# Refining a minibinder against bacterial peptide deformylase

The target was bacterial peptide deformylase, which removes the formyl group from newly made proteins.

Target sequence: MEVMEYGEKVLRSETKKIEIFDQELKDLVSEMFQTCYDEIGVGLAAPQVGKSIKLFVISTPPEDDPDTDDRSKYFEEVFINPQIIEKKGSVVGEEGCLSVPGVYEKVKRAKFVRVKYFDIDGNEKEIEASGLLSRAIQHENDHLEGILFVDRLPGLKRELVKKRLDKEYGLV

Starting binder, 66 residues: SERRRRRVRRLLRRILEMAIRRAERNGDEELLRELERFARRFDQLTPEEFRRLMRIFLRLGVPIFQ

Co-folded model of the target and the binder:
Amino acid sequence: MEVMEYGEKVLRSETKKIEIFDQELKDLVSEMFQTCYDEIGVGLAAPQVGKSIKLFVISTPPEDDPDTDDRSKYFEEVFINPQIIEKKGSVVGEEGCLSVPGVYEKVKRAKFVRVKYFDIDGNEKEIEASGLLSRAIQHENDHLEGILFVDRLPGLKRELVKKRLDKEYGLV
Amino acid sequence: SERRRRRVRRLLRRILEMAIRRAERNGDEELLRELERFARRFDQLTPEEFRRLMRIFLRLGVPIFQ
Repeated sequence: MEVMEYGEKVLRSETKKIEIFDQELKDLVSEMFQTCYDEIGVGLAAPQVGKSIKLFVISTPPEDDPDTDDRSKYFEEVFINPQIIEKKGSVVGEEGCLSVPGVYEKVKRAKFVRVKYFDIDGNEKEIEASGLLSRAIQHENDHLEGILFVDRLPGLKRELVKKRLDKEYGLV
Repeated sequence: SERRRRRVRRLLRRILEMAIRRAERNGDEELLRELERFARRFDQLTPEEFRRLMRIFLRLGVPIFQ
């Protein structure tokens, strides 16, 4: 699937809850996982593929074997209508995004999160996450709120990065 | 598109440079040699080599979320 880039309206648009868990949704999720692999990322949100809906996917390696090439050991999950219901602590780490290629900057995130969501079959799920998974969930959930990671950069750096991106993407 | 492909390659090269510096700081000479080999062949990496490189990035704490 084509990945939407900085300046595309859909990345800033309101997203809608998913009410119908049908084959079209399953096909979209399958394509989103494939696009995530093809673009070499650990997650992908529906706005990044042009869909204004509350959906993202994540695929991250296990913490106890992060070098594994055994995909069956990865945490792979679809998050439908997600809600982060608890945040604890703080961690700073570099983030990059398929929608903002060429920017790789440190972002502050909650160290731990608790998330309620629905799986592909419409079953309610709740998980706690830390480490890479916590950061990934927060990053992808921001897309559902029209937030790009560059929006979370501190003060002057945020303005400089925005100015550079606006010029690069022909928005000024 | 071709423009997007160029931007993604630029991002990956930046991340590879950061990964090399982290391997140097960690004193991991075997990983450093592997990363330097990727850097020399960056324009010629196969899809499998890219996947290997991405796993190394994740190990070093330099992920691409999306």

Every structure and outcome described here was computed, and none was measured.

The binder sat on the target through two helices and a tail. Helix 1 paired arginines with target glutamates and laid nonpolar side chains against target Pro101 and Tyr104. Helix 3 covered target Ile40 and Val42 and reached an acidic loop around Asp67. The tail, binder residues 62 to 66, made backbone hydrogen bonds to the target and set Phe65 in a pocket that included target Leu132, Ala136 and His139. This sequence was the first working design, meaning the best so far.

## Design 1: R22Y + Q66E

Binder Arg22 had formed a salt bridge with target Glu94, while Gln66 lay against target Gly43, Leu44 and Leu98. The variant scored below the working design. It could not be placed reliably, so any harm from losing the bridge or adding negative charge remained conjecture.

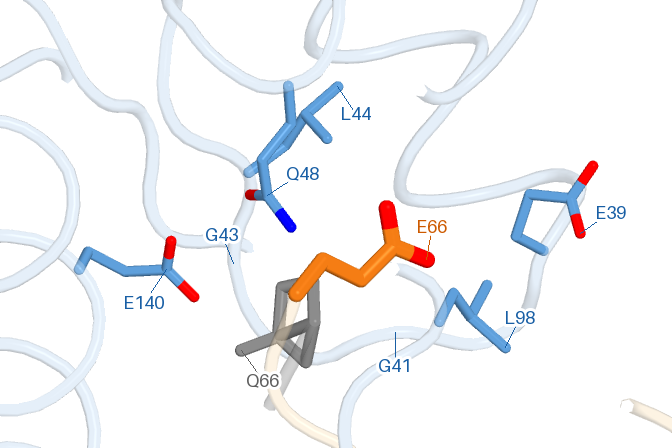
Q66E among target residues including Gly43, Leu44, Gln48 and Leu98, with the old side chain gray, the new one orange and the target blue. Dashes in these pictures mark polar contacts in a single prediction; some don't hold up in repeat predictions, and the text doesn't count them.

## Design 2: R22F + F65I

Arg22 was replaced again, along with Phe65, the binder's pocket-filling residue. This design was predicted to bind worse, and its position was uncertain. Branched isoleucine may have fitted the pocket poorly, although the missing salt bridge could also have mattered.

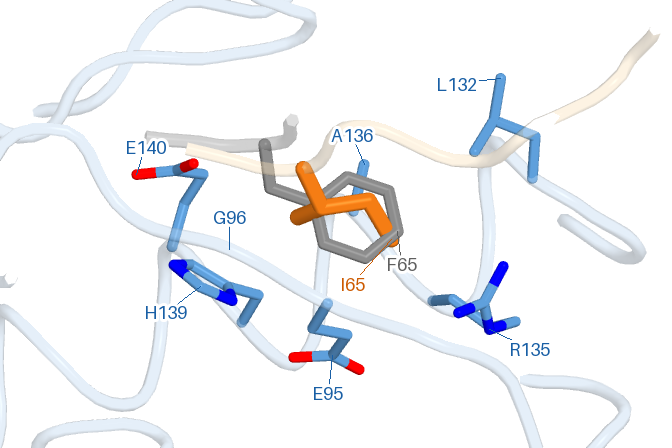
F65I beside target Leu132, Arg135, Ala136 and His139.

## Design 3: R22Y + P63I

Tyrosine at binder position 22 returned with a swap of Pro63, which had touched target Leu132 and hydrogen-bonded through its backbone to Tyr104. The pair ranked lower and gave no dependable structure. All three designs lacking Arg22 had lost ground, suggesting a useful salt bridge, but none changed it alone.

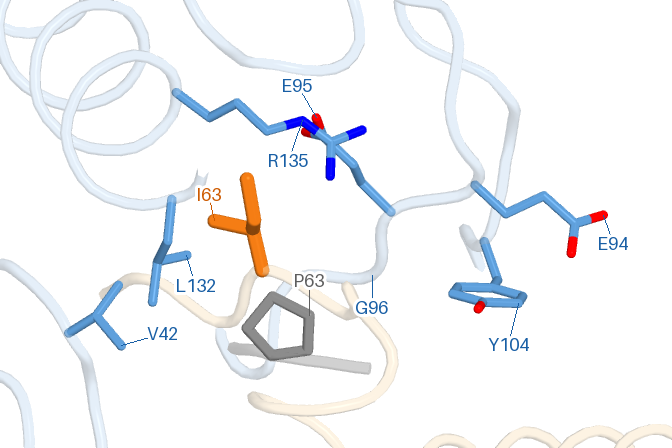
P63I near target Gly96, Tyr104 and Leu132.

## Design 4: R7V + V62E

Binder Arg7 had paired with target Glu5 and Glu168, and Val62 had rested on target Tyr104. By the model, the variant was less likely to bind. Its contacts were unresolved, but removing a positive charge and adding a negative one plausibly suited this acidic surface poorly.

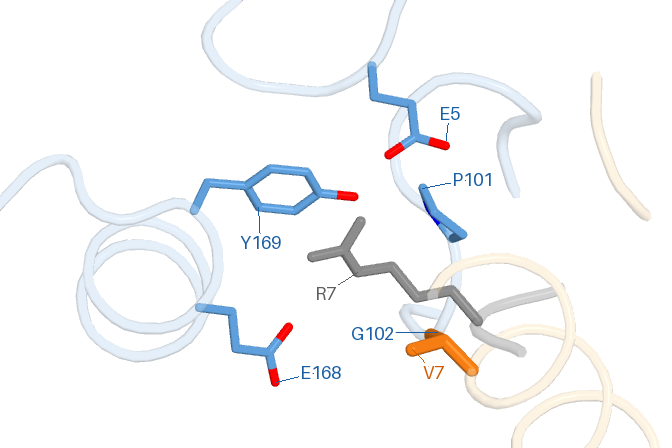
R7V near target Glu5, Pro101, Glu168 and Tyr169.

## Design 5: L58E + I64L

Binder Leu58 had nestled against target Val42 and Pro61, and Ile64 against target Leu98. The design ranked far lower, with no trustworthy placement. Putting a charge into a nonpolar contact seemed a likelier cause than exchanging isoleucine for its isomer.

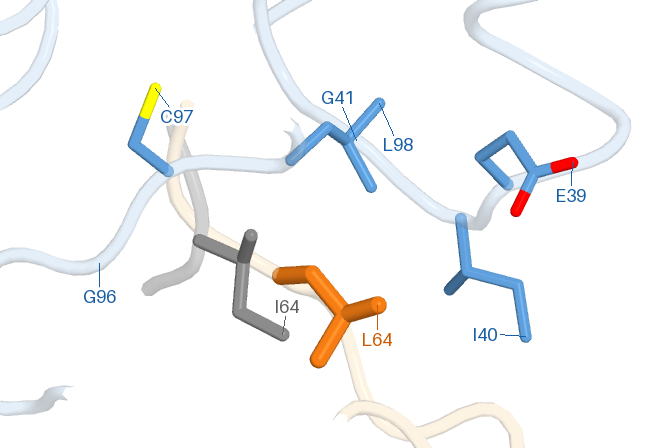
I64L beside target Gly41, Cys97 and Leu98.

## Design 6: I64V + Q66G

Binder Ile64 and Gln66 had both touched target Leu98, with their backbones bonded to target Val42 and Gln48, respectively. The modelled interface improved, and this became the working design.

Val64 kept its contacts and added target Cys97. The backbone of Gly66 hydrogen-bonded to target Gly43, Gln48, His139, Glu140 and His143, while binder Pro63 switched its backbone bond from target Tyr104 to Gly96. Removing the terminal side chain probably let the chain end settle among these polar groups, though the valine may have contributed.

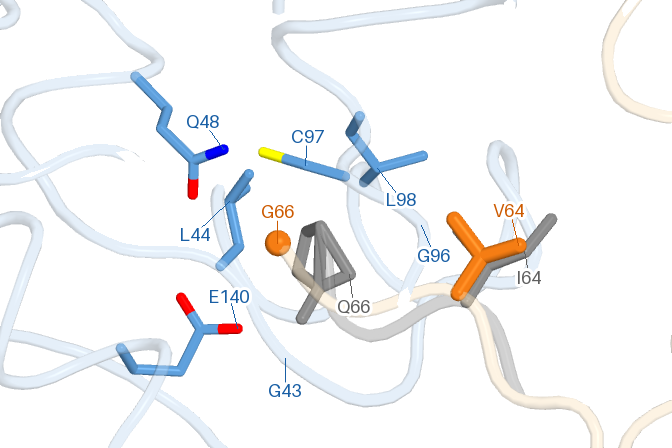
Q66G and I64V among target Gly43, Gln48, Cys97, Leu98 and Glu140.

## Design 7: R7L + R14N

Binder Arg7 had engaged target Glu5, Pro101 and Tyr169, whereas Arg14 only grazed target Tyr104. The ranking hardly moved, and the swaps were not kept. Leu7 retained just the Pro101 contact and Asn14 had no stable partner, suggesting that both arginines were dispensable here.

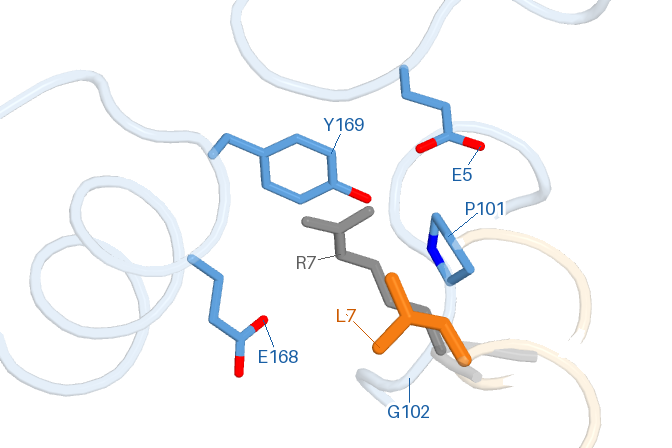
R7L near target Glu5, Pro101 and Tyr169.

## Design 8: R55L + F65M

Binder Arg55 had contacted target Asp67 and paired with Asp69, while Phe65 occupied its pocket. The variant scored about level with the working design, which stayed in place. Leu55 still touched Asp67, and Met65 kept the pocket contacts except target Leu132. Flexible, nonpolar methionine apparently could stand in for the ring.

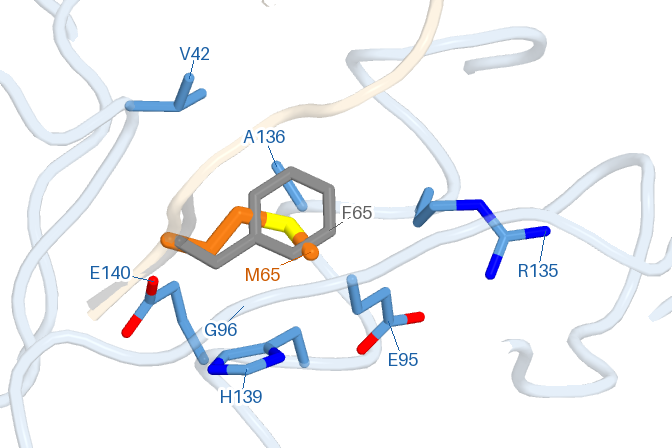
F65M beside target Val42, Arg135, Ala136 and His139.

## Design 9: R55M + G66A

Binder Arg55, at the acidic loop, was changed together with Gly66, the hydrogen-bonded chain end. Predicted binding was worse, and no reliable arrangement emerged. Since position 55 had accepted leucine, suspicion fell on alanine, whose methyl group may have crowded the terminus or restricted its backbone.

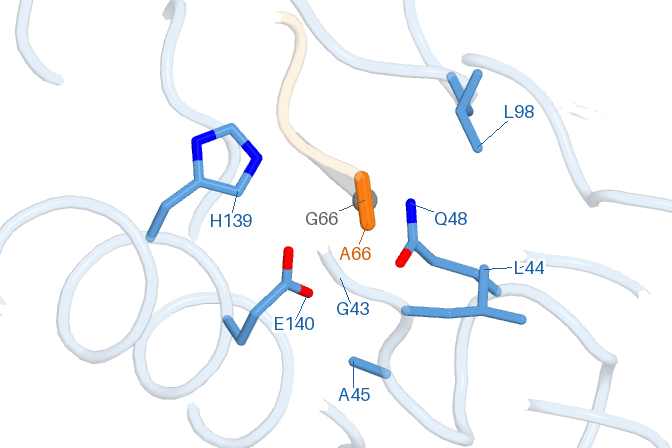
G66A among target Gly43, Gln48, His139 and Glu140.

## Design 10: R4V + R51V

Binder Arg4 had bridged target Glu5 and Glu39 and hydrogen-bonded to the backbone of target Leu98. Arg51 had leaned on target Ile40. The variant scored far below the working design and could not be positioned with confidence. Losing the polar network of Arg4 was a plausible cause, though the swaps were not separated.

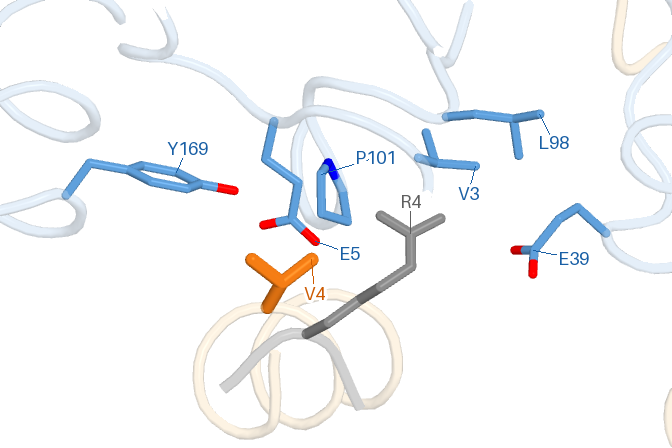
R4V, laid onto the earlier design's pose, near target Glu5, Glu39 and Leu98.

## Design 11: R55A + V64M

Binder Arg55 had held the acidic loop, and Val64 had touched target Cys97 and Leu98. The prediction was essentially unchanged, and neither swap was retained. Ala55 met target Pro66, while Met64 reached additionally to target Gly41, Gly96 and Tyr104. This wider contact may have added little, or offset salt bridges lost at the loop.

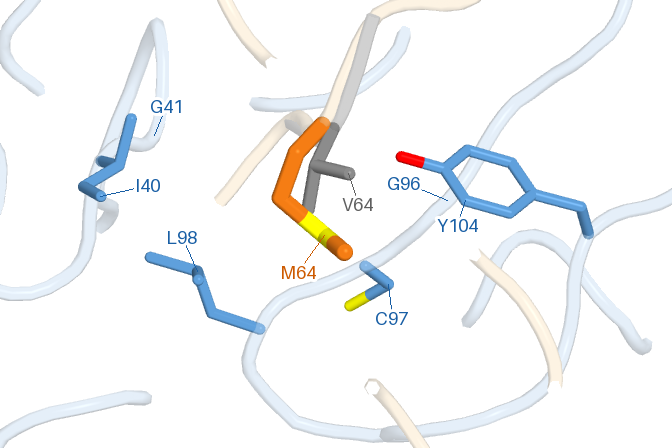
V64M among target Gly41, Gly96, Cys97, Leu98 and Tyr104.

## Design 12: R10M + R51K

Binder Arg10 had paired with target Glu168, and Arg51 had rested on target Ile40. This design ranked about the same and was set aside. Lys51 preserved the Ile40 contact, probably through its similarly long side chain. Met10 found no lasting partner, so the Glu168 bridge appeared expendable.

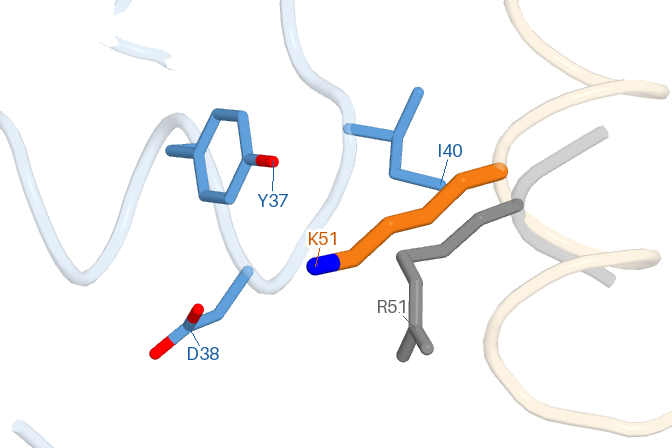
R51K beside target Tyr37, Asp38 and Ile40.

## Design 13: R3F + R55E

Binder Arg3 had only brushed target Glu168, whereas Arg55 had paired with target Asp69. The modelled interface deteriorated, leaving the new contacts uncertain. Designs with leucine or alanine at 55 had held level, so repulsion from the acidic loop was a better guess than the lost bridge alone. An effect of Phe3 could not be excluded.

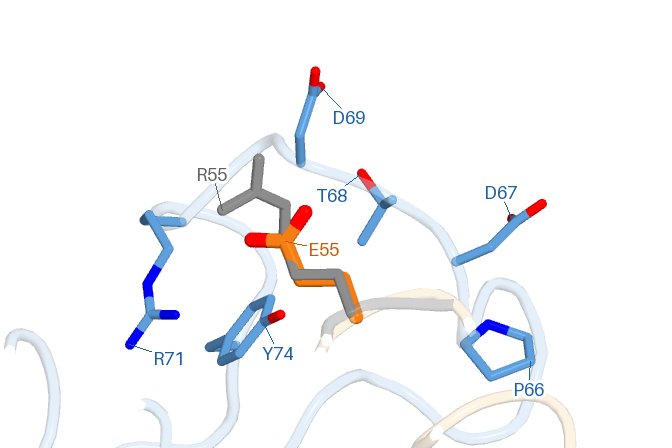
R55E near target Pro66, Asp67, Thr68 and Asp69.

## Design 14: I56L + R59A

Binder Ile56 had made glancing contact with target Asp67, while Arg59 paired with that aspartate and touched target Pro66. The result was roughly a tie, leaving the working design unchanged. Leu56 stayed peripheral and Ala59 still met Pro66, suggesting that this salt bridge also mattered little.

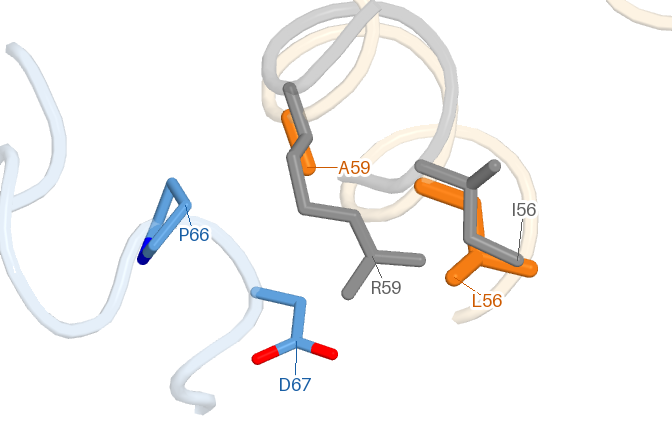
R59A and I56L beside target Pro66 and Asp67.

## Design 15: R14P + V62L

Binder Arg14 had skimmed target Tyr104, and Val62 had sat against the same residue. The variant was predicted to bind far better and became the working design.

Leu62 touched target Glu94 as well as Tyr104 and hydrogen-bonded to the tyrosine through its backbone. Its longer side chain may have seated the tail more snugly. Pro14 made no persistent contact, and proline usually strains a helix, so the contacts did not explain whatever part it played.

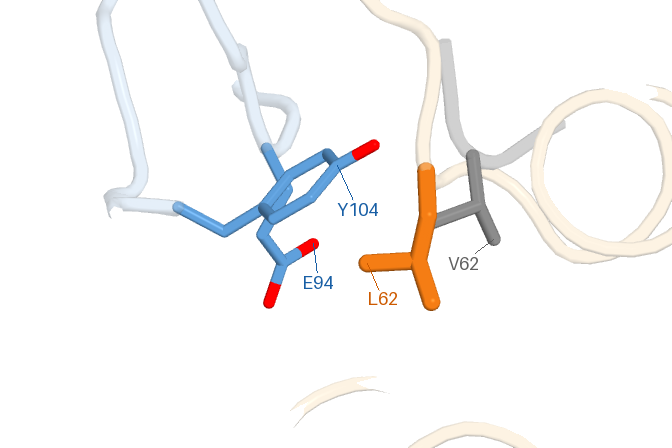
V62L beside target Glu94 and Tyr104.

## Design 16: L12F + M18I

Binder Leu12 had scarcely reached target Gly102, and Met18 by now had no regular partner. The design ranked higher, and both swaps were kept.

Phe12 met target Ile40, and Ile18 met target Tyr104. Binder Arg3 gained a salt bridge to target Glu2, while Arg4 kept its bridge to target Glu39 but lost its bonds to Glu5 and Leu98. The added nonpolar contact from either or both swaps probably accounted for the gain.

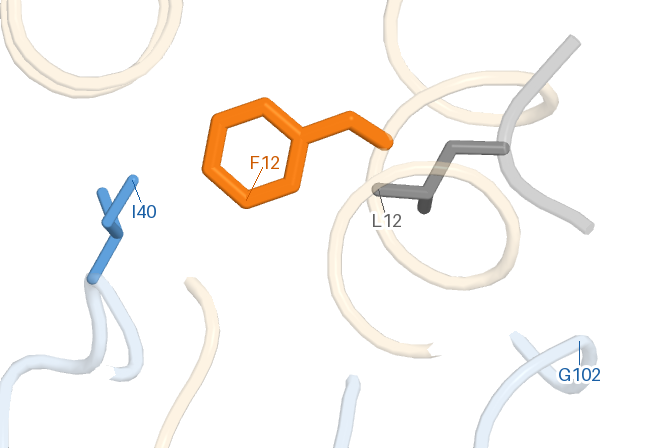
L12F near target Ile40 and Gly102.

## What the target wants from a binder

Design 16 was the best overall. It carried L12F + R14P + M18I + V62L + I64V + Q66G, ranked far above the start and had a confidently predicted interface.

Final sequence: SERRRRRVRRLFRPILEIAIRRAERNGDEELLRELERFARRFDQLTPEEFRRLMRIFLRLGLPVFG

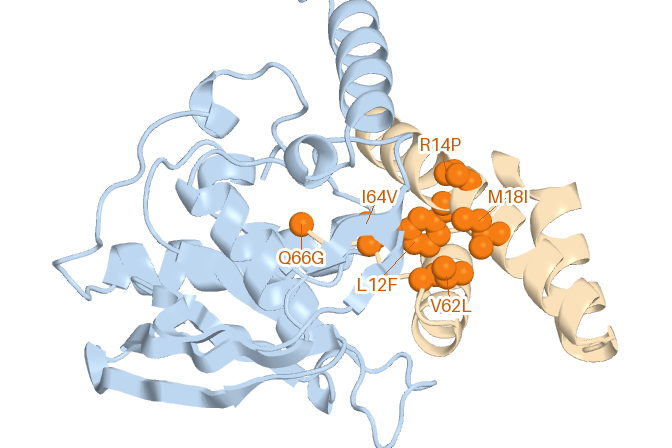
The final complex, with the target pale blue, the binder pale orange and side chains that differ from the start as orange spheres.

The predictions favored a tail anchored by backbone hydrogen bonds, with leucine at binder position 62, proline at 63, valine or methionine at 64, phenylalanine or methionine at 65, and glycine at 66. On the helices, they favored nonpolar side chains at 12, 50 and 54 against target Ile40, at 15 and 18 against target Tyr104, and at 58 against target Val42. Binder Arg4 and Arg22 appeared worth keeping opposite glutamates, as did a long side chain at 51, whereas salt bridges from 7, 10, 55 and 59 seemed replaceable.

The predictions disfavored designs with glutamate at binder position 55, 58, 62 or 66, isoleucine at 63 or 65, or alanine at 66. Because every swap came with a partner, each of these preferences remained an inference.